# Antibody replacements at a helical site on the lysozyme inhibitor LprI

A glycine sits in a helix between a phenylalanine and an isoleucine on LprI, a lysozyme inhibitor domain-containing protein from Acinetobacter. Having no side chain, it leaves the backbone unusually accessible. An antibody Fv was varied against this site. All structures and binding effects described here were computed, and none was measured.

Target: MSNQDQEKFILMPAELSLETATKRAEEQLAENFGIFKNMNRYCTEQELTRQKSRWIEKRAGELQDQYRALVKVVGRTSC

Starting design: VH: EVKLLESGGGLVKPGGSLKLSCTASGIDISKYYMSWVRQIPEKRLEWVASIDLQGDAFYPDSVAGRFTISRDNVRNILYLQMSSLRSEDTALYYCARSGSFSYWGQGTLVTVSS VL: DIVMTQAAFSNPVTLGTSASISCRSTKSLLFNNGITYLYWYLQKPGQSPQLLIYQLSNRASGVPNRFSSSGSGTDFTLRISRVEAEDVGVYYCAQKYELPFTFGGGTKLEIK

Predicted structure:
């Protein structure tokens, strides 16, 4: 590998941890709470709590998938 | 650095239509909820539209059925299609990242007048 | 709709002294997760609004620690210690607890 190839690389972990993805998902939910509440406006408070947990879990998975796709693009040389 | 640049404002007669654009750089708008907020000059701020990660749109009653928020994730542009415009829609229109409204453009002025 | 109420003007303050700006909501902004969905913005003359405080008491990035915010579920206060000339502008409170998102009418900070 040439020095030019090294300058094009970013060293990244292979996966985003579930703990980090979950924390990020929680932050995103908090940022958009009013819309989340509106989407679940017919829920009881118990149902809303379950919907929060489901949303966070699903979003964390999406963030892990997005990270995996990023690693594939960034972890390759051009083309 | 995040930059949001609104355009497409202008003078329109009542009942007319106008499409606003917000060109984003330094942020991938496909990753965030996005919003339009308007300000009547030297008066209050009013939320007018939001779009979520799935493309679902949300509006207050004051503009529901007349305004449509959308985005082109490839070009990184947020849109507001306005129709059946009224004099009370006269305002400076900002685009913003919806979360905490933490990034705002400079606004584009829409004037609805005969 | 949640109405956010602010006085249009603060009491004029001398540079270097403290200012307080009040905001009231018609409904509690505190959810059972312990988060209060109250936000503060500053609009300096000729500029777009900028975020100062999110979720009651968290300062946005780059906001000096002389800005602080506290409150109950319906009564909120933004405090500015050691007011500087650059703090002049209109301060808006807002709620993002439920749709429609709503803003206060703004409070203009005046310097003596």
């Amino acid at each position: 590998m040439s020095n030019q190839d090294q300058e094009k690389f970013i060293l990244m972990p292979a996966e985003l941890s579930l703990e980090t993805a979950t924390k990020r998902a929680e932050e995103q939910l908090a940022e958009n709470f009013g819309i989340f509440k509106n989407m679940n406006r017919y829920c009881t408070e118990q149902e809303l709590t379950r919907q929060k947990s489901r949303w966070i879990e699903k979003r964390a998975g999406e963030l892990q998938d997005q990270y995996r796709a990023l690693v594939k693009v960034v972890g390759r040389t051009s083309c | 650095e995040v930059k949001l640049l609104e355009s497409g404002g202008g003078l329109v007669k009542p009942g007319g239509s106008l499409k606003l654009s917000c060109t984003a750089s330094g942020i991938d708008i496909s990753k965030y909820y996005m919003s339009w907020v308007r300000q009547i000059p030297e008066k209050r701020l009013e939320w007018v539209a939001s779009i979520d990660l799935q493309g679902d749109a949300f509006y207050p009653d004051s503009v529901a059925g007349r305004f449509t928020i959308s985005r082109d994730n490839v070009r990184n542009i947020l849109y507001l299609q306005m129709s059946s415009l009224r004099s009370e829609d006269t305002a400076l229109y900002y685009c913003a990242r919806s979360g905490s409204f933490s990034y705002w453009g400079q606004g584009t002025l829409v004037t609805v007048s005969s | 709709d949640i109405v956010m109420t602010q006085a249009a003007f603060s009491n004029p303050v001398t540079l270097g002294t403290s200012a307080s700006i009040s905001c009231r909501s018609t409904k509690s902004l505190l959810f059972n997760n312990g988060i209060t969905y109250l936000y503060w913005y500053l609009q300096k003359p000729g500029q777009s609004p900028q975020l100062l405080i999110y979720q009651l008491s968290n300062r946005a990035s780059g906001v000096p620690n002389r800005f602080s915010s506290s409150g109950s579920g319906t009564d909120f206060t933004l405090r500015i210690s050691r007011v500087e000339a650059e703090d002049v502008g209109v301060y808006y409170c807002a709620q993002k607890y439920e749709l429609p998102f709503t803003f206060g009418g703004g409070t203009k900070l005046e310097i003596k």

H: and L: mark the antibody's heavy and light chains, each numbered sequentially. Residues without a prefix belong to the target.

## L:Tyr37 to Lys and L:Tyr97 to Phe

Replacing L:Tyr37 with Lys and L:Tyr97 with Phe was expected to reduce affinity sharply. These tyrosines, in CDR-L1 and CDR-L3, had both rested against Phe33, the first also touching Ala30 and the second Lys37. The variant could not be placed reliably. Putting a charge beside Phe33 was the likelier fault, though neither replacement was tested alone.

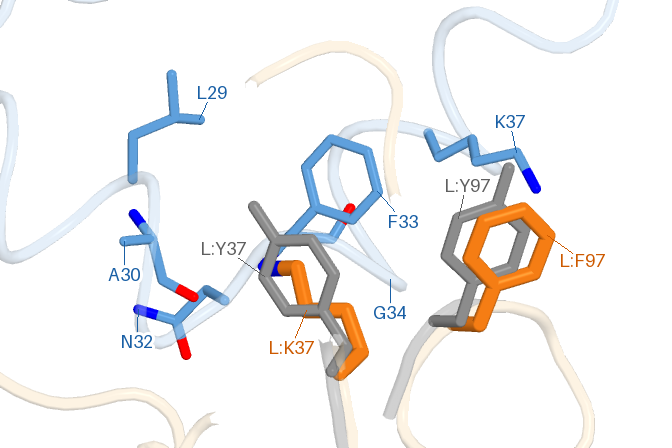
L:Tyr37 to Lys and L:Tyr97 to Phe, laid onto the earlier pose near Ala30, Phe33 and Lys37, with old side chains gray, new ones orange and target residues blue. The close-ups each come from a single predicted structure, whose polar contacts are dashed; the text counts only contacts that most of the models share.

## H:Ser100 to Asn and L:Phe31 to Met

With Asn for H:Ser100 and Met for L:Phe31, predicted affinity stayed about the same, and the start remained the running best. The CDR-H3 asparagine only grazed Glu31, as serine had. In CDR-L1, methionine kept the hydrophobic contact with Phe33 but lost Leu48.

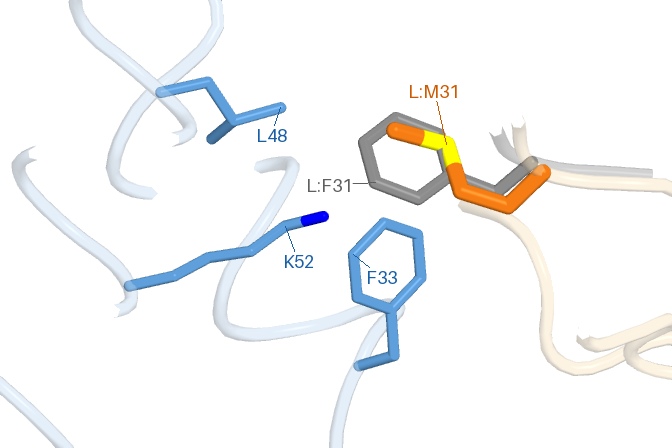
L:Phe31 to Met beside Phe33 and Leu48.

## L:Leu99 to Gln

Changing L:Leu99 to Gln was expected to hurt. This CDR-L3 leucine had covered Gly34, Ile35 and Asn38, and without it no dependable binding pose emerged. An amide probably suited that patch poorly, since it must shed water without necessarily finding new hydrogen bonds.

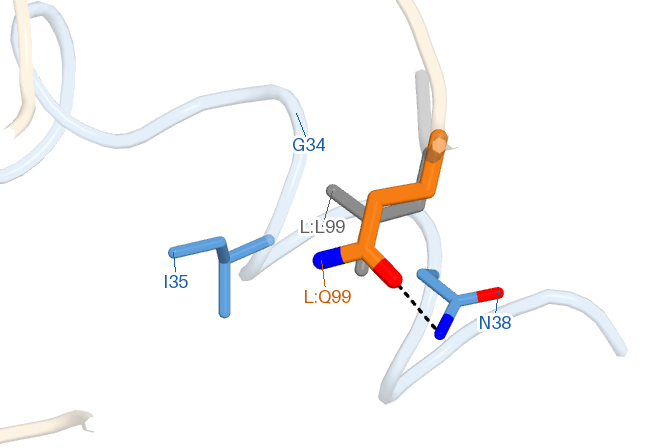
L:Leu99 to Gln beside Gly34, Ile35 and Asn38.

## H:Tyr32 to Ile and L:Leu99 to Asn

The variant carrying H:Tyr32 to Ile and L:Leu99 to Asn came out far behind in the prediction, with its position on the target uncertain. H:Tyr32, in CDR-H1, had made no consistent contact. Suspicion therefore fell on the second amide tried against Ile35, although an indirect effect on the heavy-chain loop remained possible.

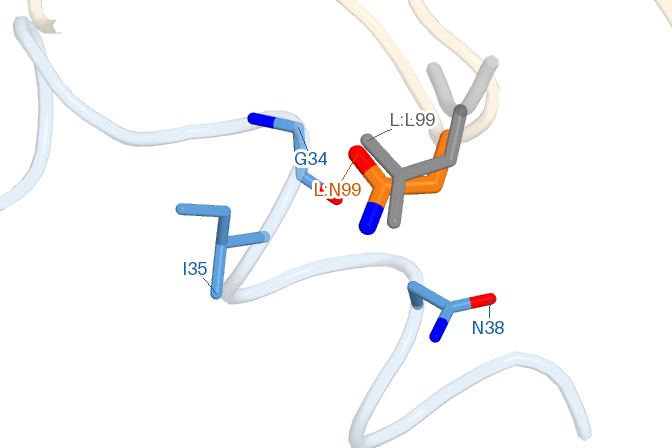
L:Leu99 to Asn near Gly34, Ile35 and Asn38.

## L:Tyr97 to Phe and L:Phe101 to Tyr

Exchanging L:Tyr97 for Phe and L:Phe101 for Tyr was expected to enhance affinity, and this variant became the running best. Both lie in CDR-L3. L:Phe97 still met Phe33 and Lys37, so those contacts needed no hydroxyl. L:Tyr101 stayed against Gly34 and traded packing on Ile35 for a hydrogen bond to its backbone. Either replacement could have supplied the gain.

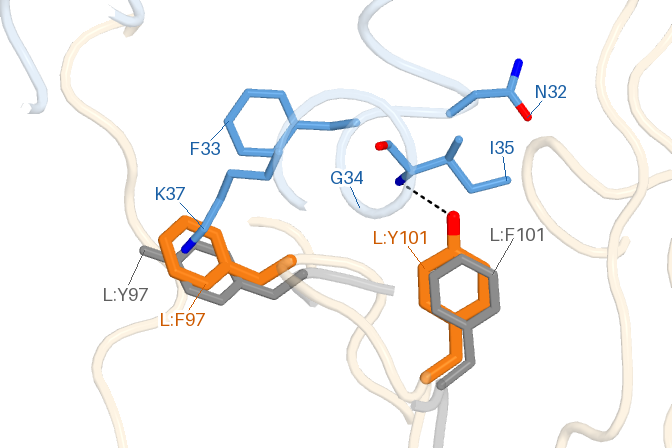
L:Tyr97 to Phe and L:Phe101 to Tyr around Phe33, Gly34, Ile35 and Lys37.

## L:Lys27 to Glu and L:Leu99 to Asn

Combining L:Lys27 to Glu with L:Leu99 to Asn gave what was expected to be a much weaker binder. L:Lys27, in CDR-L1, had sat near the similarly charged Lys37, so reversing its charge might have relieved repulsion. No trustworthy pose was found, however, and losing the leucine may have masked any benefit.

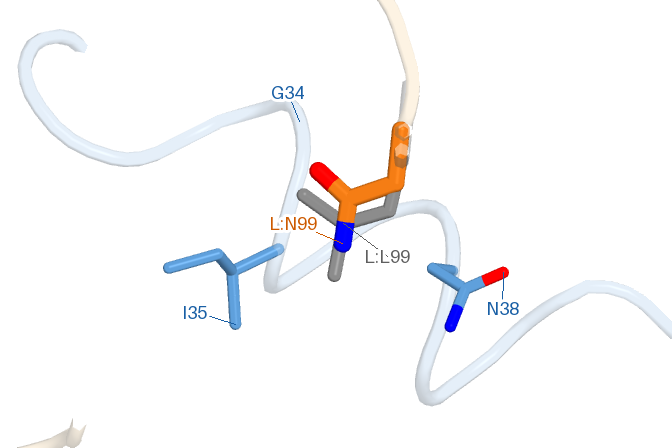
L:Leu99 to Asn alongside Gly34, Ile35 and Asn38.

## L:Phe31 to Ile

Replacing L:Phe31 with Ile left the prediction essentially level and was not adopted. In the running best, the ring reached Phe33, Glu45 and Leu48, whereas isoleucine reached only Phe33. As with methionine, a hydrophobic contact there seemed sufficient.

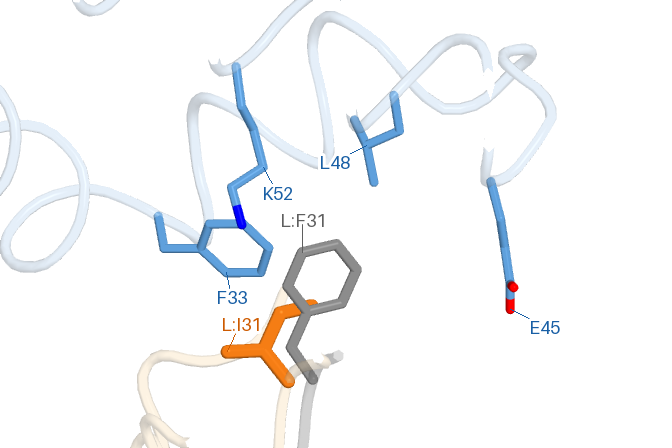
L:Phe31 to Ile near Phe33, Glu45 and Leu48.

## L:Leu30 to Val

Shortening L:Leu30 to Val made no appreciable difference to predicted affinity, and leucine stayed. Neither side chain at this CDR-L1 position touched the target consistently.

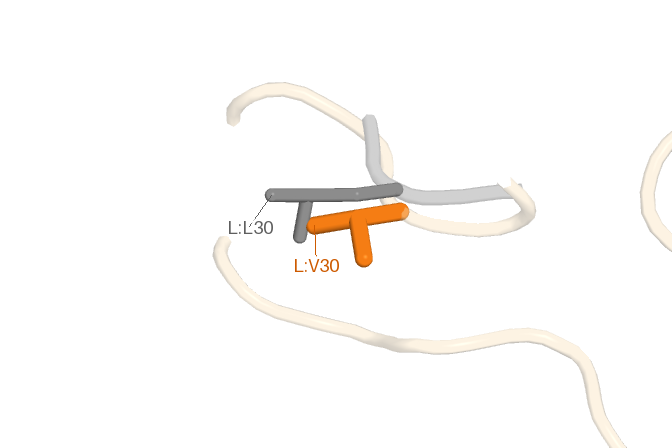
L:Leu30 to Val, with no target residue close enough to draw.

## L:Lys96 to Ala

Trimming L:Lys96 to Ala was expected to enhance affinity greatly, giving a new running best. This CDR-L3 residue kept its main-chain hydrogen bond to the Gly34 backbone, which requires no side chain. The new contacts arose on the heavy chain: the H:Lys31 backbone bonded to Gln28 and Arg59, and H:Ser98 settled against Glu31. Removing a long, charged side chain may have let the antibody seat more closely.

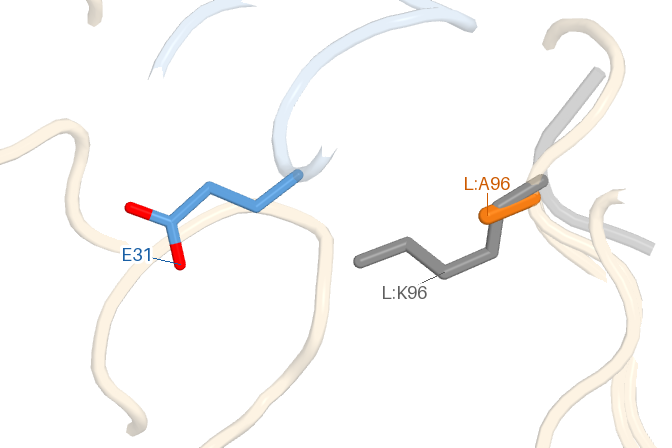
L:Lys96 to Ala near Glu31.

## H:Ser98 to Tyr

Enlarging H:Ser98 to Tyr was expected to hurt badly. Serine had fitted against Glu31, but the ring scarcely reached it. The neighboring CDR-H3 residues H:Gly99 and H:Ser100 lost their backbone hydrogen bonds to Asn32 and Glu31, and H:Lys31 lost its bond to Gln28. New contacts, including a salt bridge from H:Arg97 to Glu31, did not compensate. The bulk probably displaced a closely fitting loop.

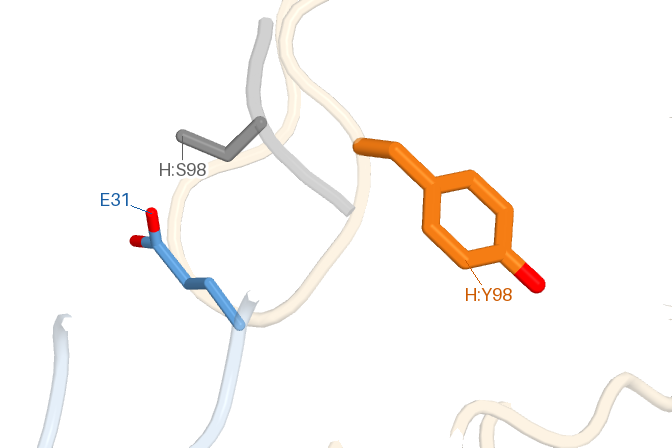
H:Ser98 to Tyr beside Glu31, with the old binder laid onto the new pose.

## L:Tyr101 to Val

With L:Tyr101 changed to Val, affinity was expected to stay about the same, so tyrosine was retained. Valine gave up the packing on Gly34 and Ile35 and the bond to the Ile35 backbone, while H:Ser100 gained a hydrogen bond to the Glu31 backbone. That may have offset the loss; in this design, the tyrosine's contacts appeared dispensable.

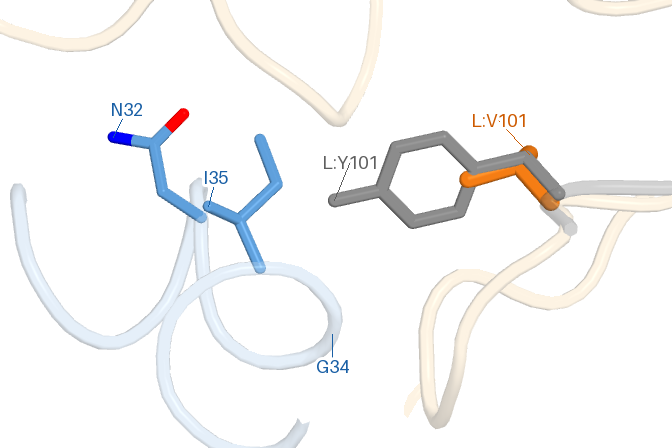
L:Tyr101 to Val near Asn32, Gly34 and Ile35.

## H:Tyr33 to Glu and H:Phe58 to Asp

Substituting Glu for H:Tyr33 and Asp for H:Phe58 was expected to reduce affinity severely, and the model settled on no reliable pose. The CDR-H1 tyrosine had contacted Asn32, Ile35 and Trp55, and the CDR-H2 phenylalanine Ile35 and Met39. Carboxylates are costly to bury and were probably poor partners for this mostly nonpolar surface.

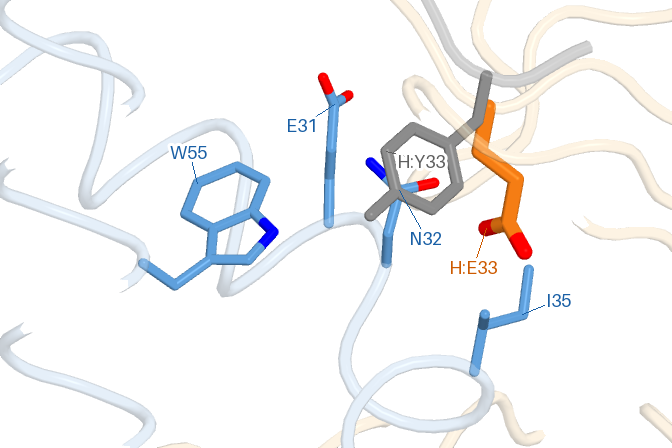
H:Tyr33 to Glu, laid onto the earlier pose near Asn32, Ile35 and Trp55.

## H:Gly99 to Phe and L:Tyr101 to Arg

The pair H:Gly99 to Phe and L:Tyr101 to Arg fell far behind in the prediction and left the binding pose unresolved. The glycine's backbone had bonded to Asn32, where a ring may not have fitted. Arginine brought a charge to the position beside Gly34 and Ile35. Either could have been responsible.

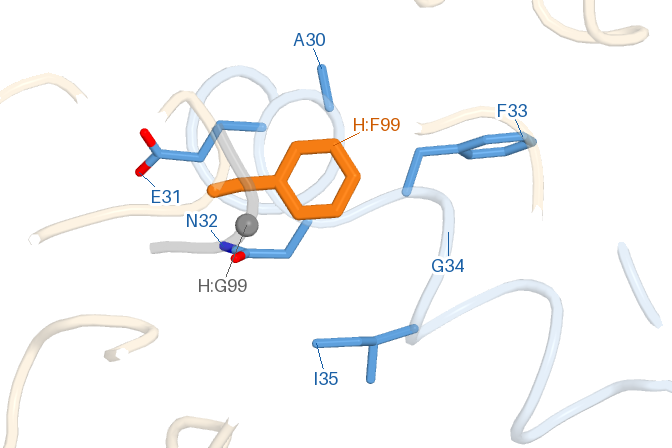
H:Gly99 to Phe, laid onto the earlier pose near Glu31, Asn32 and Ile35.

## H:Phe58 to His and H:Ser98 to Met

Changing H:Phe58 to His and H:Ser98 to Met produced what was expected to be a far weaker binder. Histidine preserved the contacts with Ile35 and Met39, but methionine lost touch with Glu31. H:Lys31 came away from Gln28, Arg59 and Gln66, while H:Arg97 paired with Glu31. The resemblance to the H:Ser98 to Tyr trial pointed to crowding, although the more polar histidine may have contributed.

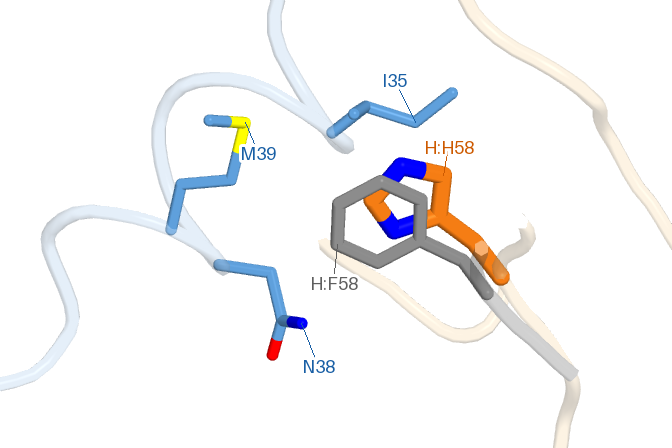
H:Phe58 to His beside Ile35 and Met39.

## L:Leu99 to Ile

Swapping L:Leu99 for Ile was expected neither to help nor to hurt, and leucine was kept. Isoleucine lost Gly34 but still met Ile35 and Asn38. Set against the amides, this suggested that the position needed a nonpolar side chain of about this size.

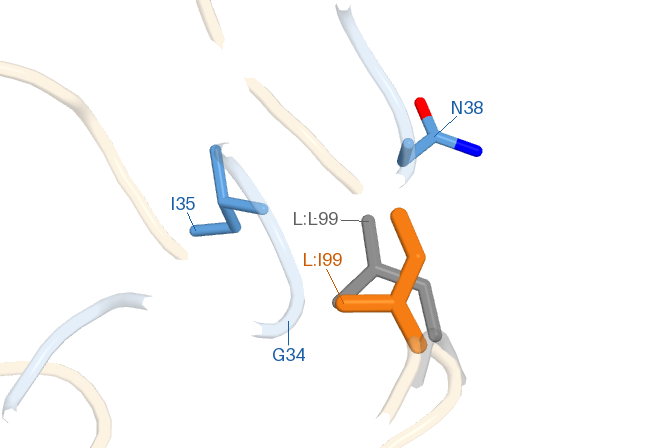
L:Leu99 to Ile beside Gly34, Ile35 and Asn38.

## H:Tyr33 to Phe and L:Asn33 to Asp

Together, H:Tyr33 to Phe and L:Asn33 to Asp came out ahead in the prediction and were carried into the running best. Phenylalanine kept the contacts with Asn32, Ile35 and Trp55. In CDR-L1, asparagine had only brushed Lys52, whereas aspartate formed a salt bridge with it. H:Ser50 and H:Asp52 also gained contacts with Ile35 and Met39, respectively, while H:Ser98 lost its packing on Glu31. The charge pair was a plausible cause, but was not tested separately.

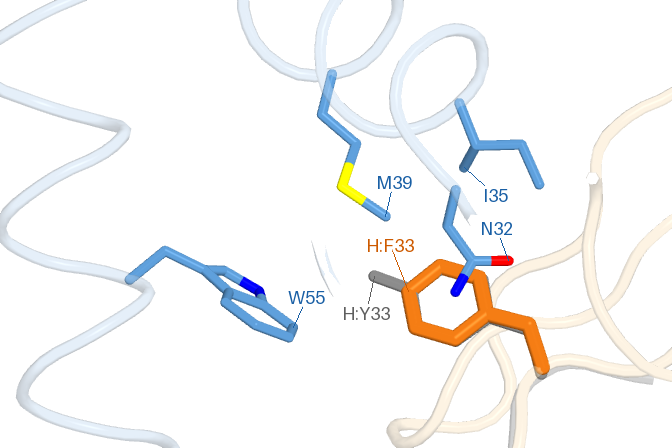
H:Tyr33 to Phe beside Asn32, Ile35 and Trp55.

## L:Leu99 to Tyr and L:Tyr101 to Ile

Replacing L:Leu99 with Tyr and L:Tyr101 with Ile was expected to reduce affinity substantially. L:Tyr99 retained only Asn38, and L:Ile101 just skimmed Glu31 and Ile35. The light chain gained hydrogen bonds to Ala30, Thr49 and Lys52, but heavy-chain contacts with Gln28, Ile35 and Met39 were lost. Since valine had been tolerated at L:101, the larger ring at L:99 was the likelier cause.

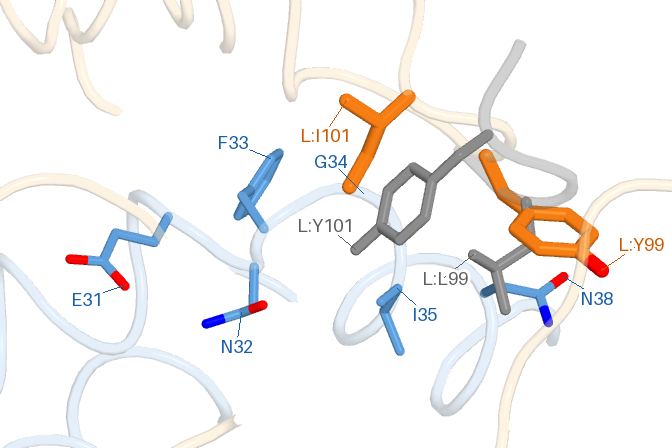
L:Leu99 to Tyr and L:Tyr101 to Ile around Gly34, Ile35 and Asn38.

## H:Ser98 to Lys and L:Gln55 to Trp

Introducing Lys for H:Ser98 and Trp for L:Gln55 was expected to hurt considerably. Serine had hydrogen-bonded to Glu31; lysine, despite its complementary charge, merely lay against it. The CDR-L2 tryptophan contacted Glu26 and Ala30, where glutamine had grazed Ala30 and Glu31. The light chain added bonds to Thr49 and Gly34, but heavy-chain contacts with Asn32, Ile35 and Met39 disappeared. Added bulk at either position may have shifted the antibody.

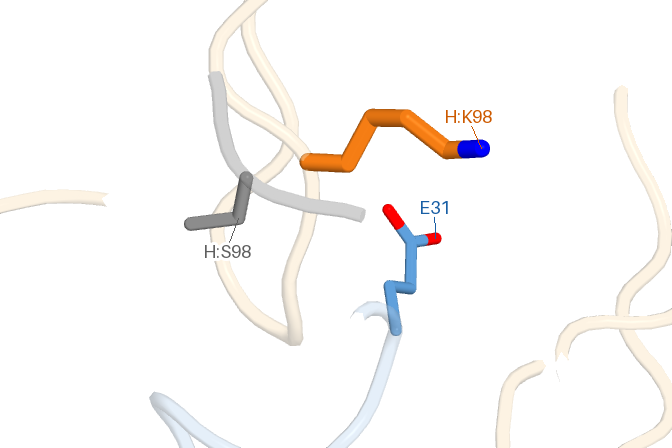
H:Ser98 to Lys beside Glu31, with the old binder laid onto the new pose.

## The resulting design

The best design overall carried H:Tyr33 to Phe, L:Asn33 to Asp, L:Lys96 to Ala, L:Tyr97 to Phe and L:Phe101 to Tyr. It was expected to be a much stronger binder than the start, with a confidently modelled interface.

Final design: VH: EVKLLESGGGLVKPGGSLKLSCTASGIDISKYFMSWVRQIPEKRLEWVASIDLQGDAFYPDSVAGRFTISRDNVRNILYLQMSSLRSEDTALYYCARSGSFSYWGQGTLVTVSS VL: DIVMTQAAFSNPVTLGTSASISCRSTKSLLFNDGITYLYWYLQKPGQSPQLLIYQLSNRASGVPNRFSSSGSGTDFTLRISRVEAEDVGVYYCAQAFELPYTFGGGTKLEIK

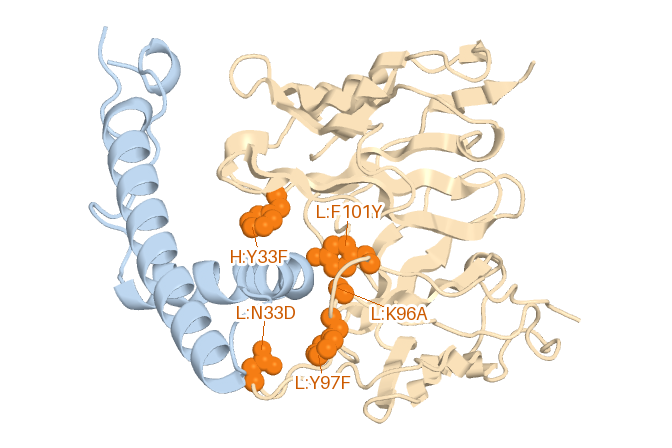
The final complex, with the target pale blue, the binder pale orange and side chains that differ from the start as orange spheres.

## What the target wants from a binder

The predictions favored nonpolar cover on both sides of Gly34. L:Tyr37 and L:Phe97 supplied rings against Phe33, joined by L:31, which accepted Phe, Met or Ile. Ile35 was covered by aromatics at H:33 and H:58 and by Leu or Ile at L:99. L:101 tolerated Tyr or Val.

Small residues were favored where the backbones met: Ala at L:96 by Gly34, and Ser at H:98 and Gly at H:99 by Glu31 and Asn32. At the rim, the best design paired L:Asp33 with Lys52 and L:Glu98 with Lys37.

The predictions argued against charges on the hydrophobic patches, amides or a bulky ring at L:99, and larger side chains at H:98. Every variant with such a change fell behind, although most also carried a second replacement.